Editing a minibinder against a carbohydrate kinase FGGY C-terminal domain-containing protein

The target was a carbohydrate kinase FGGY C-terminal domain-containing protein from Actinomycetes.

Target sequence: MSDAALLELAATVPPGSDGLVMLPFLLAERAPLWDPTLTGAVIGIQHSHTRGHFVRAVVEGVALQLWTIVDALDAVTPVTSARATGGVFRSRVWRDVMAGVLGRPLTVTGGAEGSALGAAALGLVAVGRASSPRDGLDALAPGLRESGEVVAVSEGDRTAYETARRRIPTLLDSYAVVRDLFDVPSRDAD

Starting binder: SRYVELMRFEFELKDYPPAFAAPGFEVEDIGPIRRRRSPSGRIVIDPGRRDDGVPVATVSFRAPAN

Co-folded model of the target and the binder:
Amino acid sequence: MSDAALLELAATVPPGSDGLVMLPFLLAERAPLWDPTLTGAVIGIQHSHTRGHFVRAVVEGVALQLWTIVDALDAVTPVTSARATGGVFRSRVWRDVMAGVLGRPLTVTGGAEGSALGAAALGLVAVGRASSPRDGLDALAPGLRESGEVVAVSEGDRTAYETARRRIPTLLDSYAVVRDLFDVPSRDAD
Amino acid sequence: SRYVELMRFEFELKDYPPAFAAPGFEVEDIGPIRRRRSPSGRIVIDPGRRDDGVPVATVSFRAPAN
């Protein structure tokens, strides 16, 4: 089953994934929250949960971890805008869940400027087929260089994630305590 | 090592508060996960500035390449 098909299944599952919570293992640059030895957790599994529930719970878990960072920043000074870059944002599920969990509009781009497509655009300039890197990018992927799409947040989605936002700091803290009970080999020994 | 960036976020801040501007800016360190006992650990983000002076906090999520 393709990634697109899995995300389509996740789109049929309601916000909150019917109580399924995933704490994914991800590294955050300049924020040492995620210990390299940290393993993920799946909480609240029920026999009725489907593949779509698990996929949605992963997306929601990532968004909730990011929200804890945004909430912490907001406590120091207001966060006035949010921008996101990444190939995952071609998915409507990733866009909508991220904006809904953060509770704020999100400007999204596909990340083409630092990619192989960007390198090809520079190649066109080098061989005289484009006048600038931007012109080369327009020739290779029309419309991709636009400044980004704003993903709005419906009030329904914002409200649906209120409980999840409230509880996630406690879940992360509790998992950190539980995690300390285990000797887990580091996967980041490099 | 072999990590790839899955997504990157930039958050514009209203102000660059004095705590962020000072050399050696310190916020509560969450430390390694196995040493946390506080129910309210915090993530430390060092804000930067864009060329136009706007304060920006950046977060990148990465995963193993395979």
């Amino acid at each position: 089953m393709s990634d697109a098909a899995l995300l389509e299944l996740a789109a049929t599952v309601p916000p909150g994934s019917d109580g399924l919570v995933m704490l994914p293992f991800l590294l955050a640059e300049r924020a040492p929250l995620w210990d390299p030895t940290l393993t993920g957790a799946v909480i609240g599994i029920q026999h009725s949960h489907t593949r779509g529930h698990f996929v949605r719970a992963v997306v929601e878990g990532v968004a909730l971890q990011l929200w804890t960072i945004v909430d912490a920043l907001d406590a120091v000074t207001p966060v006035t805008s949010a921008r996101a870059t990444g190939g995952v944002f071609r998915s409507r599920v990733w866009r909508d869940v991220m904006a809904g969990v953060l509770g704020r509009p999100l400007t999204v781009t596909g990340g083409a400027e630092g990619s192989a497509l960007g390198a090809a655009a520079l190649g066109l300039v080098a061989v005289g087929r484009a006048s600038s890197p931007r012109d080369g990018l327009d020739a290779l992927a029309p419309g991709l260089r636009e400044s980004g799409e704003v993903v709005a947040v419906s009030e329904g989605d914002r409200t649906a994630y209120e409980t999840a936002r409230r509880r996630i700091p406690t879940l992360l803290d509790s998992y950190a305590v539980v995690r300390d009970l285990f000797d887990v080999p580091s996967r980041d020994a490099d | 090592s072999r990590y790839v960036e899955l997504m990157r976020f930039e958050f514009e801040l209203k102000d660059y508060p004095p705590a962020f501007a000072a050399p050696g800016f310190e916020v509560e360190d969450i430390g390694p996960i196995r040493r946390r006992r506080s129910p309210s650990g915090r993530i430390v983000i060092d804000p930067g500035r864009r060329d136009d002076g706007v304060p920006v906090a950046t977060v990148s999520f990465r995963a193993p390449a395979n």

All structures and effects on binding described here were computed, with each design judged by its modelled interface, and none was measured.

1. The first design put valine in place of Lys14 and lysine in place of Phe61. Binder Lys14 had packed against target Pro78 and shared a backbone hydrogen bond with it, while Phe61 lay against target Val62 and Leu66. Predicted affinity fell sharply, leaving the starting binder as the incumbent. No reliable pose emerged. A charge on that nonpolar patch was a plausible cause, though the edits were not separated.

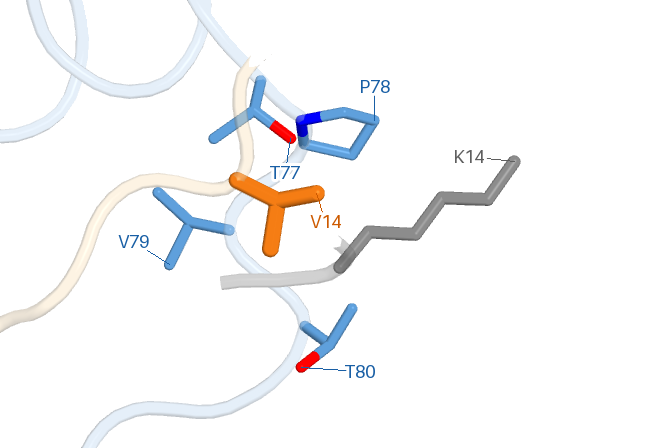
Valine (orange) in place of Lys14 (gray), overlaid on the earlier pose, with target residues Thr77 to Thr80 in blue. These views use one predicted model apiece and draw its polar contacts as dashes; the text goes by what most predictions agree on, which may be fewer bonds.

2. Phenylalanine went in place of Tyr3, which had no stable contact, and tryptophan in place of Phe11, which sat among target Leu66, Val70, Val79 and Ala82. The design ranked far worse. It could not be placed with confidence, perhaps because the larger ring overfilled the pocket, although either edit could have contributed.

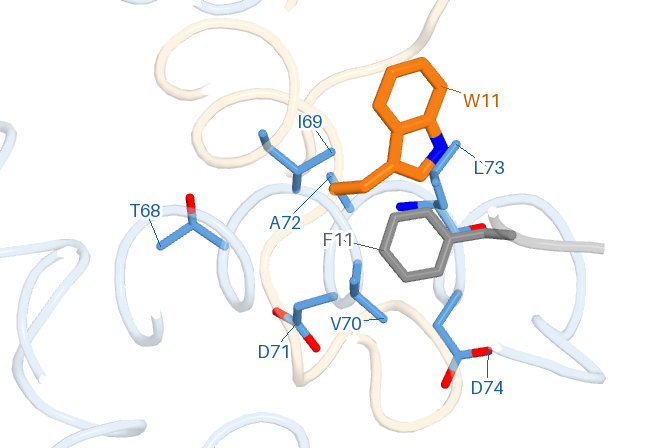
Tryptophan in place of Phe11, overlaid on the earlier pose, with target Thr68 to Asp74.

3. This design had tryptophan in place of Glu10, whose backbone bonded to that of target Arg83, and arginine in place of Ile33, which lacked a steady partner. The pair was predicted to be strongly deleterious. The binding mode became uncertain, and disturbed strand pairing was only one possible explanation.

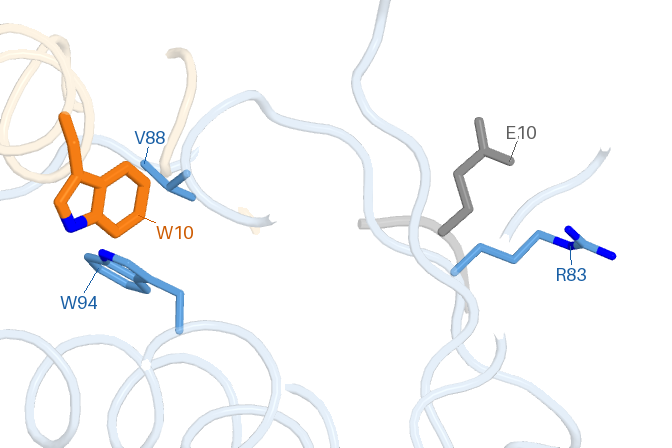
Tryptophan in place of Glu10, overlaid on the earlier pose, with target Arg83, Val88 and Trp94.

4. Histidines went in place of Ser38 and Pro39, binder loop residues with no lasting hold on the target. The result was a large predicted loss, with no dependable pose. The old contacts did not explain it, though removing a rigid proline may have altered the loop.

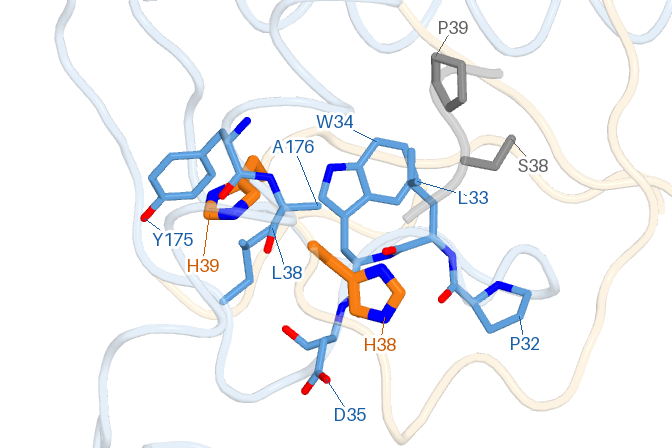
Histidines in place of Ser38 and Pro39, overlaid on the earlier pose, with target Pro32 to Asp35 and Leu38.

5. Alanine went in place of Asp15, a loop residue whose backbone hydrogen-bonded to target Thr77. The design ranked better and became the incumbent. Ala15 kept that bond, while the pose shifted and binder Phe20 left target Val76. A backbone bond needs no carboxylate, so shedding the charge may have eased the fit at little cost.

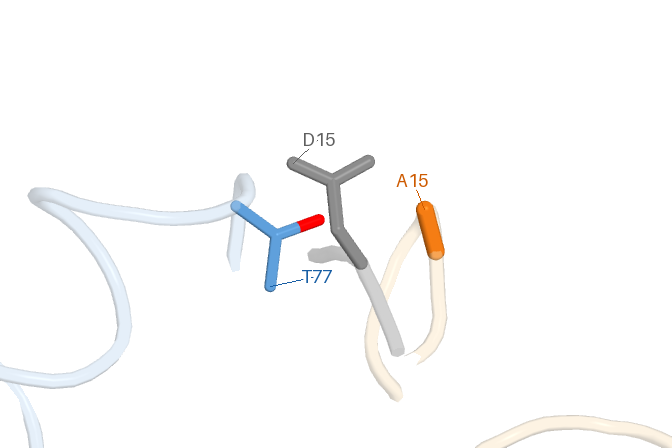
Alanine in place of Asp15 beside target Thr77, with the old binder overlaid on the new pose.

6. Next came glutamate in place of Gly24, in a loop position without steady target contact. Predicted affinity dropped steeply. Glu24 found no partner either, the binder moved, and its Phe20 lost target Ala72. Glycine allows backbone angles that other residues resist, and the loop may have needed them.

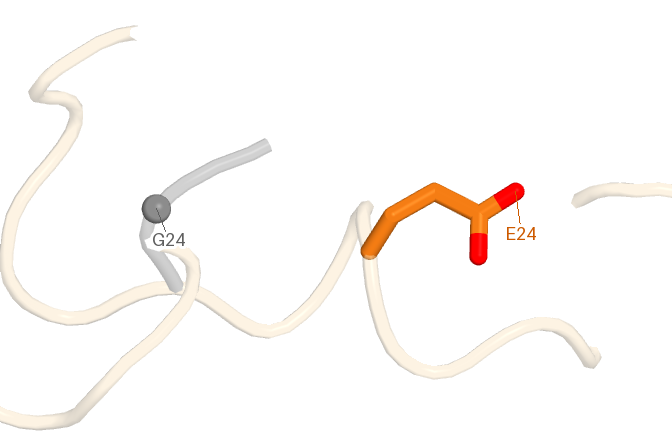
Glutamate in place of Gly24, with the old binder overlaid on the new pose and no target residue near enough to show.

7. Arginine in place of Phe20 was combined with tryptophan in place of Phe61. The former ring had covered target Ala72 and Leu73, the latter target Val62 and Leu66. This ranked far worse than the incumbent. Trp61 added target Gln65, but Arg20 held nothing, and in the shifted pose binder Phe25 lost target Ile69 and binder Ile43 lost target Gln65. Lost nonpolar packing probably outweighed the addition, though neither edit was tried alone.

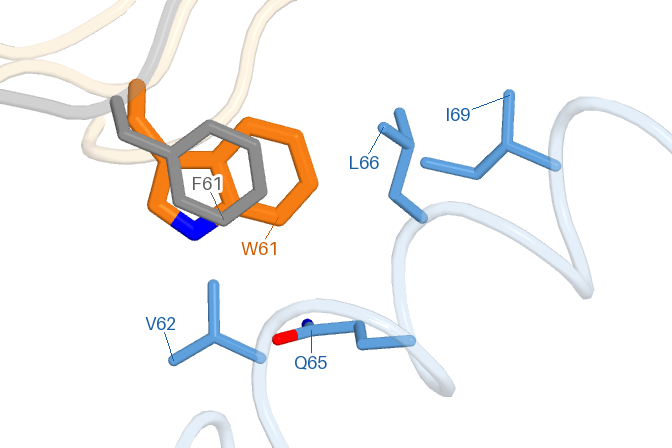
Tryptophan in place of Phe61, with target Val62, Gln65, Leu66 and Ile69.

8. Tyrosine went in place of Leu13, which had rested on target Thr77 and Val79. The edit was predicted to be highly deleterious. Tyr13 kept Thr77 but traded Val79 for target Leu73, and binder Pro17 reached target Val76. The compact leucine seemed to suit this spot better than a long ring with a polar tip.

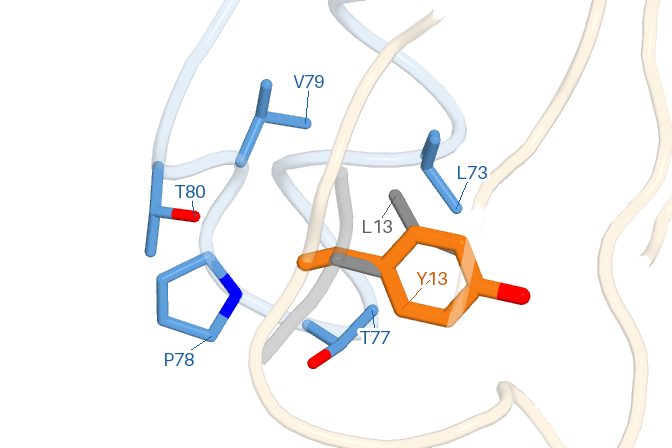
Tyrosine in place of Leu13, with target Leu73 and Thr77 to Thr80.

9. Tyrosine in place of Phe11 added a hydroxyl to the ring lodged among target Leu66, Val70, Val79 and Ala82. A large predicted loss followed, and no convincing pose was found. A buried hydroxyl needs room and a hydrogen-bond partner. Together with design 2, this suggested a tight, nonpolar pocket sized for phenylalanine.

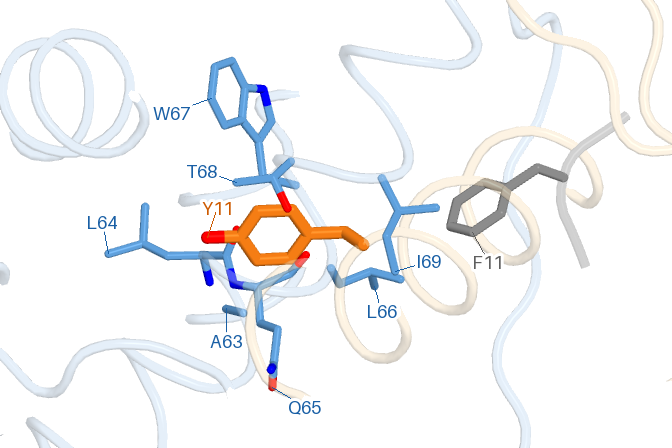
Tyrosine in place of Phe11, overlaid on the earlier pose, with target Ala63 to Ile69.

10. Tryptophan was put in place of Phe9, which had nestled against target Leu66, Ala84, Phe89 and Met98. The design ranked far worse, and its position on the target was unresolved. Since tryptophan is also aromatic and largely nonpolar, size or shape was the likely problem.

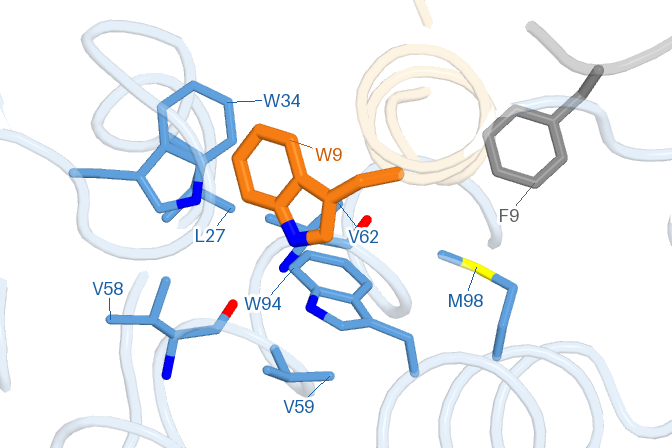
Tryptophan in place of Phe9, overlaid on the earlier pose, with target residues including Val62, Trp94 and Met98.

11. Arginine went in place of binder Phe25, a loop residue lying on target Ile69. Predicted affinity fell a long way, and no trustworthy complex was modelled. A charged, flexible side chain was probably a poor cover for this hydrophobic part of the target helix.

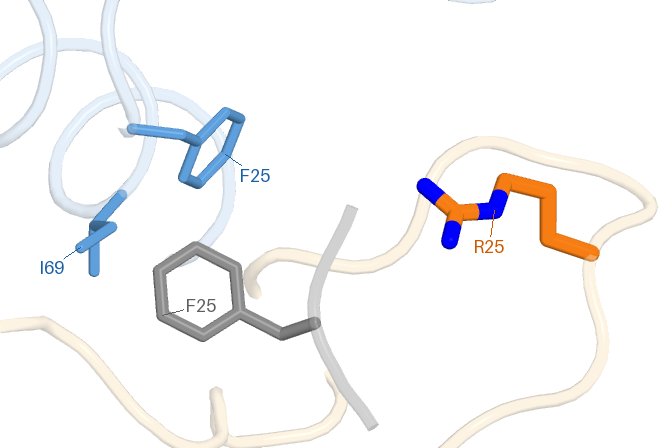
Arginine in place of binder Phe25, overlaid on the earlier pose, with the target's Phe25 and Ile69.

12. This design carried valine in place of Leu6, which had grazed target Thr85, Gly86 and Gly87, and aspartate in place of Ser40, which had brushed target Ala28. It ranked worse. Val6 also grazed target Val88, and Asp40 had no stable contact. As the pose shifted, binder Pro17 gained target Val76 and binder Leu13 lost target Val79. That loss echoed design 8 and may have mattered.

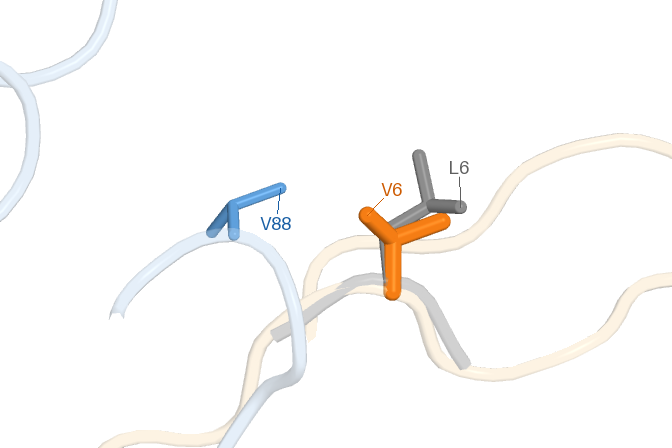
Valine in place of Leu6 near target Val88, with the old binder overlaid on the new pose.

13. Aspartates went in place of Pro32, which had no regular target contact, and Ser40, which lightly touched target Ala28. The pair was predicted to be beneficial, and both joined Ala15 in the incumbent. Asp32 had no steady partner, and Asp40 only skimmed target Leu38. Elsewhere, binder Val4 gained target Glu29, binder Ile43 gained target Phe25, and binder Phe20 swapped target Ala72 for Val76. The benefit was probably indirect. Asp40 had also appeared in design 12, and neither edit could be credited alone.

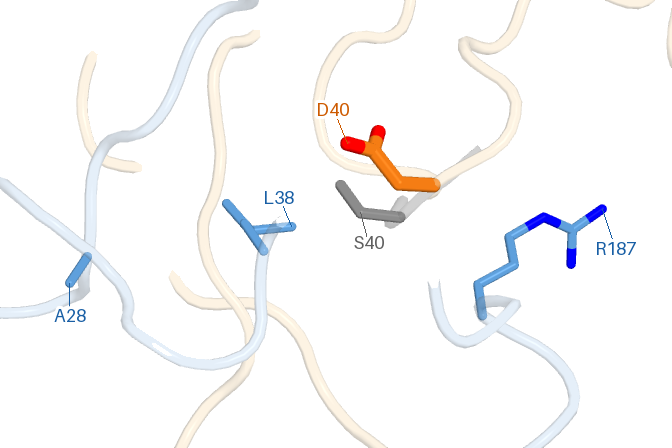
Aspartate in place of Ser40, with target Ala28, Leu38 and Arg187.

14. Histidine in place of Glu12 came with valine in place of Arg62. Glu12 had paired with the backbone of target Thr80 and Ser81 and leaned on Ser81, while Arg62 just reached target Phe25. Predicted affinity fell. His12 kept the pairing, hydrogen-bonded to Ser81 and packed against target Arg83, and binder Val62 grazed target Leu27. Other gains included a salt bridge from binder Arg50 to target Glu146. However, binder Arg42 and Ile43 left target Phe25 and binder Phe61 left target Gln65, losses that may have counted for more.

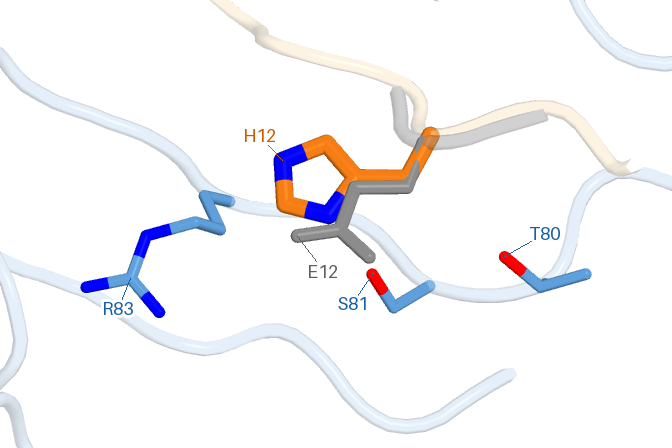
Histidine in place of Glu12, with target Thr80, Ser81 and Arg83.

15. Glutamate went in place of Pro18, a loop residue resting on target Val76. This gave a predicted gain and was carried into the incumbent. Glu18 made no lasting contact, and binder Phe20 moved from target Val76 back to Ala72. The contacts gave no clear reason, though the loop may have settled more easily without proline.

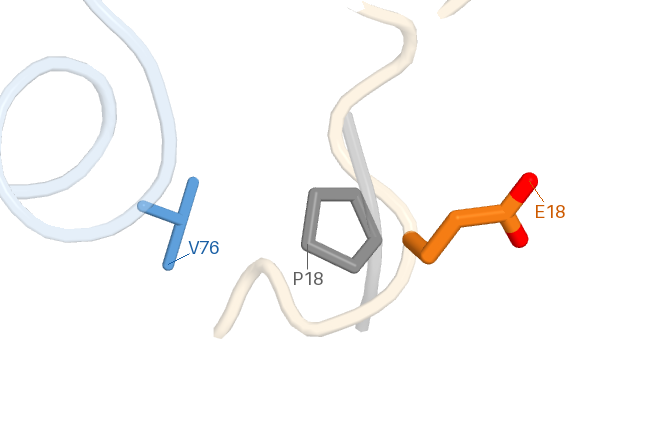
Glutamate in place of Pro18, with target Val76.

16. Tryptophan in place of Glu10 was tried on its own, where the binder backbone paired with target Arg83. The design ranked far worse than the incumbent and had no reliable pose. This suggested that the same edit could have accounted for design 3. The bulky ring may have obstructed pairing, or the acid may have complemented the arginine, although no salt bridge was modelled there.

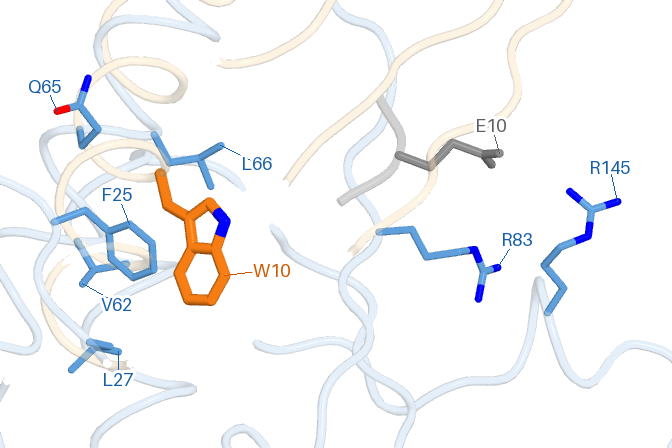
Tryptophan in place of Glu10, overlaid on the earlier pose, with target residues including Val62, Leu66 and Arg83.

The best design was design 15, with alanine in place of Asp15, glutamate in place of Pro18, and aspartates in place of Pro32 and Ser40. It ranked far better than the start, and its interface was predicted with confidence.

Final binder: SRYVELMRFEFELKAYPEAFAAPGFEVEDIGDIRRRRSPDGRIVIDPGRRDDGVPVATVSFRAPAN

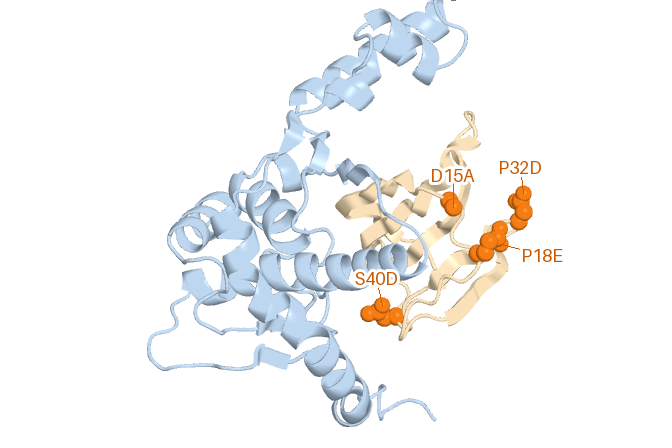
The final complex, with the target pale blue, the binder pale orange and the changed side chains as orange spheres.

The predictions favored a binder whose first strand and adjoining loop paired, through the backbones of Arg8, Glu10, Glu12 and Lys14, with the target between Pro78 and Thr85. Closely fitted nonpolar side chains accompanied that pairing: phenylalanine at binder positions 9 and 11, and leucine at 13. Binder Phe20, Phe25 and Phe61 covered the target helix from Val62 to Leu73, and every design that put a charge at one of them ranked far worse, though only position 25 was edited alone. The predictions also argued against larger rings at binder positions 9 and 11, tyrosine at 13, tryptophan at 10 and glutamate at 24. Predicted gains came from loop edits that left the core residues intact, although other loop edits were very costly despite their lack of direct contacts.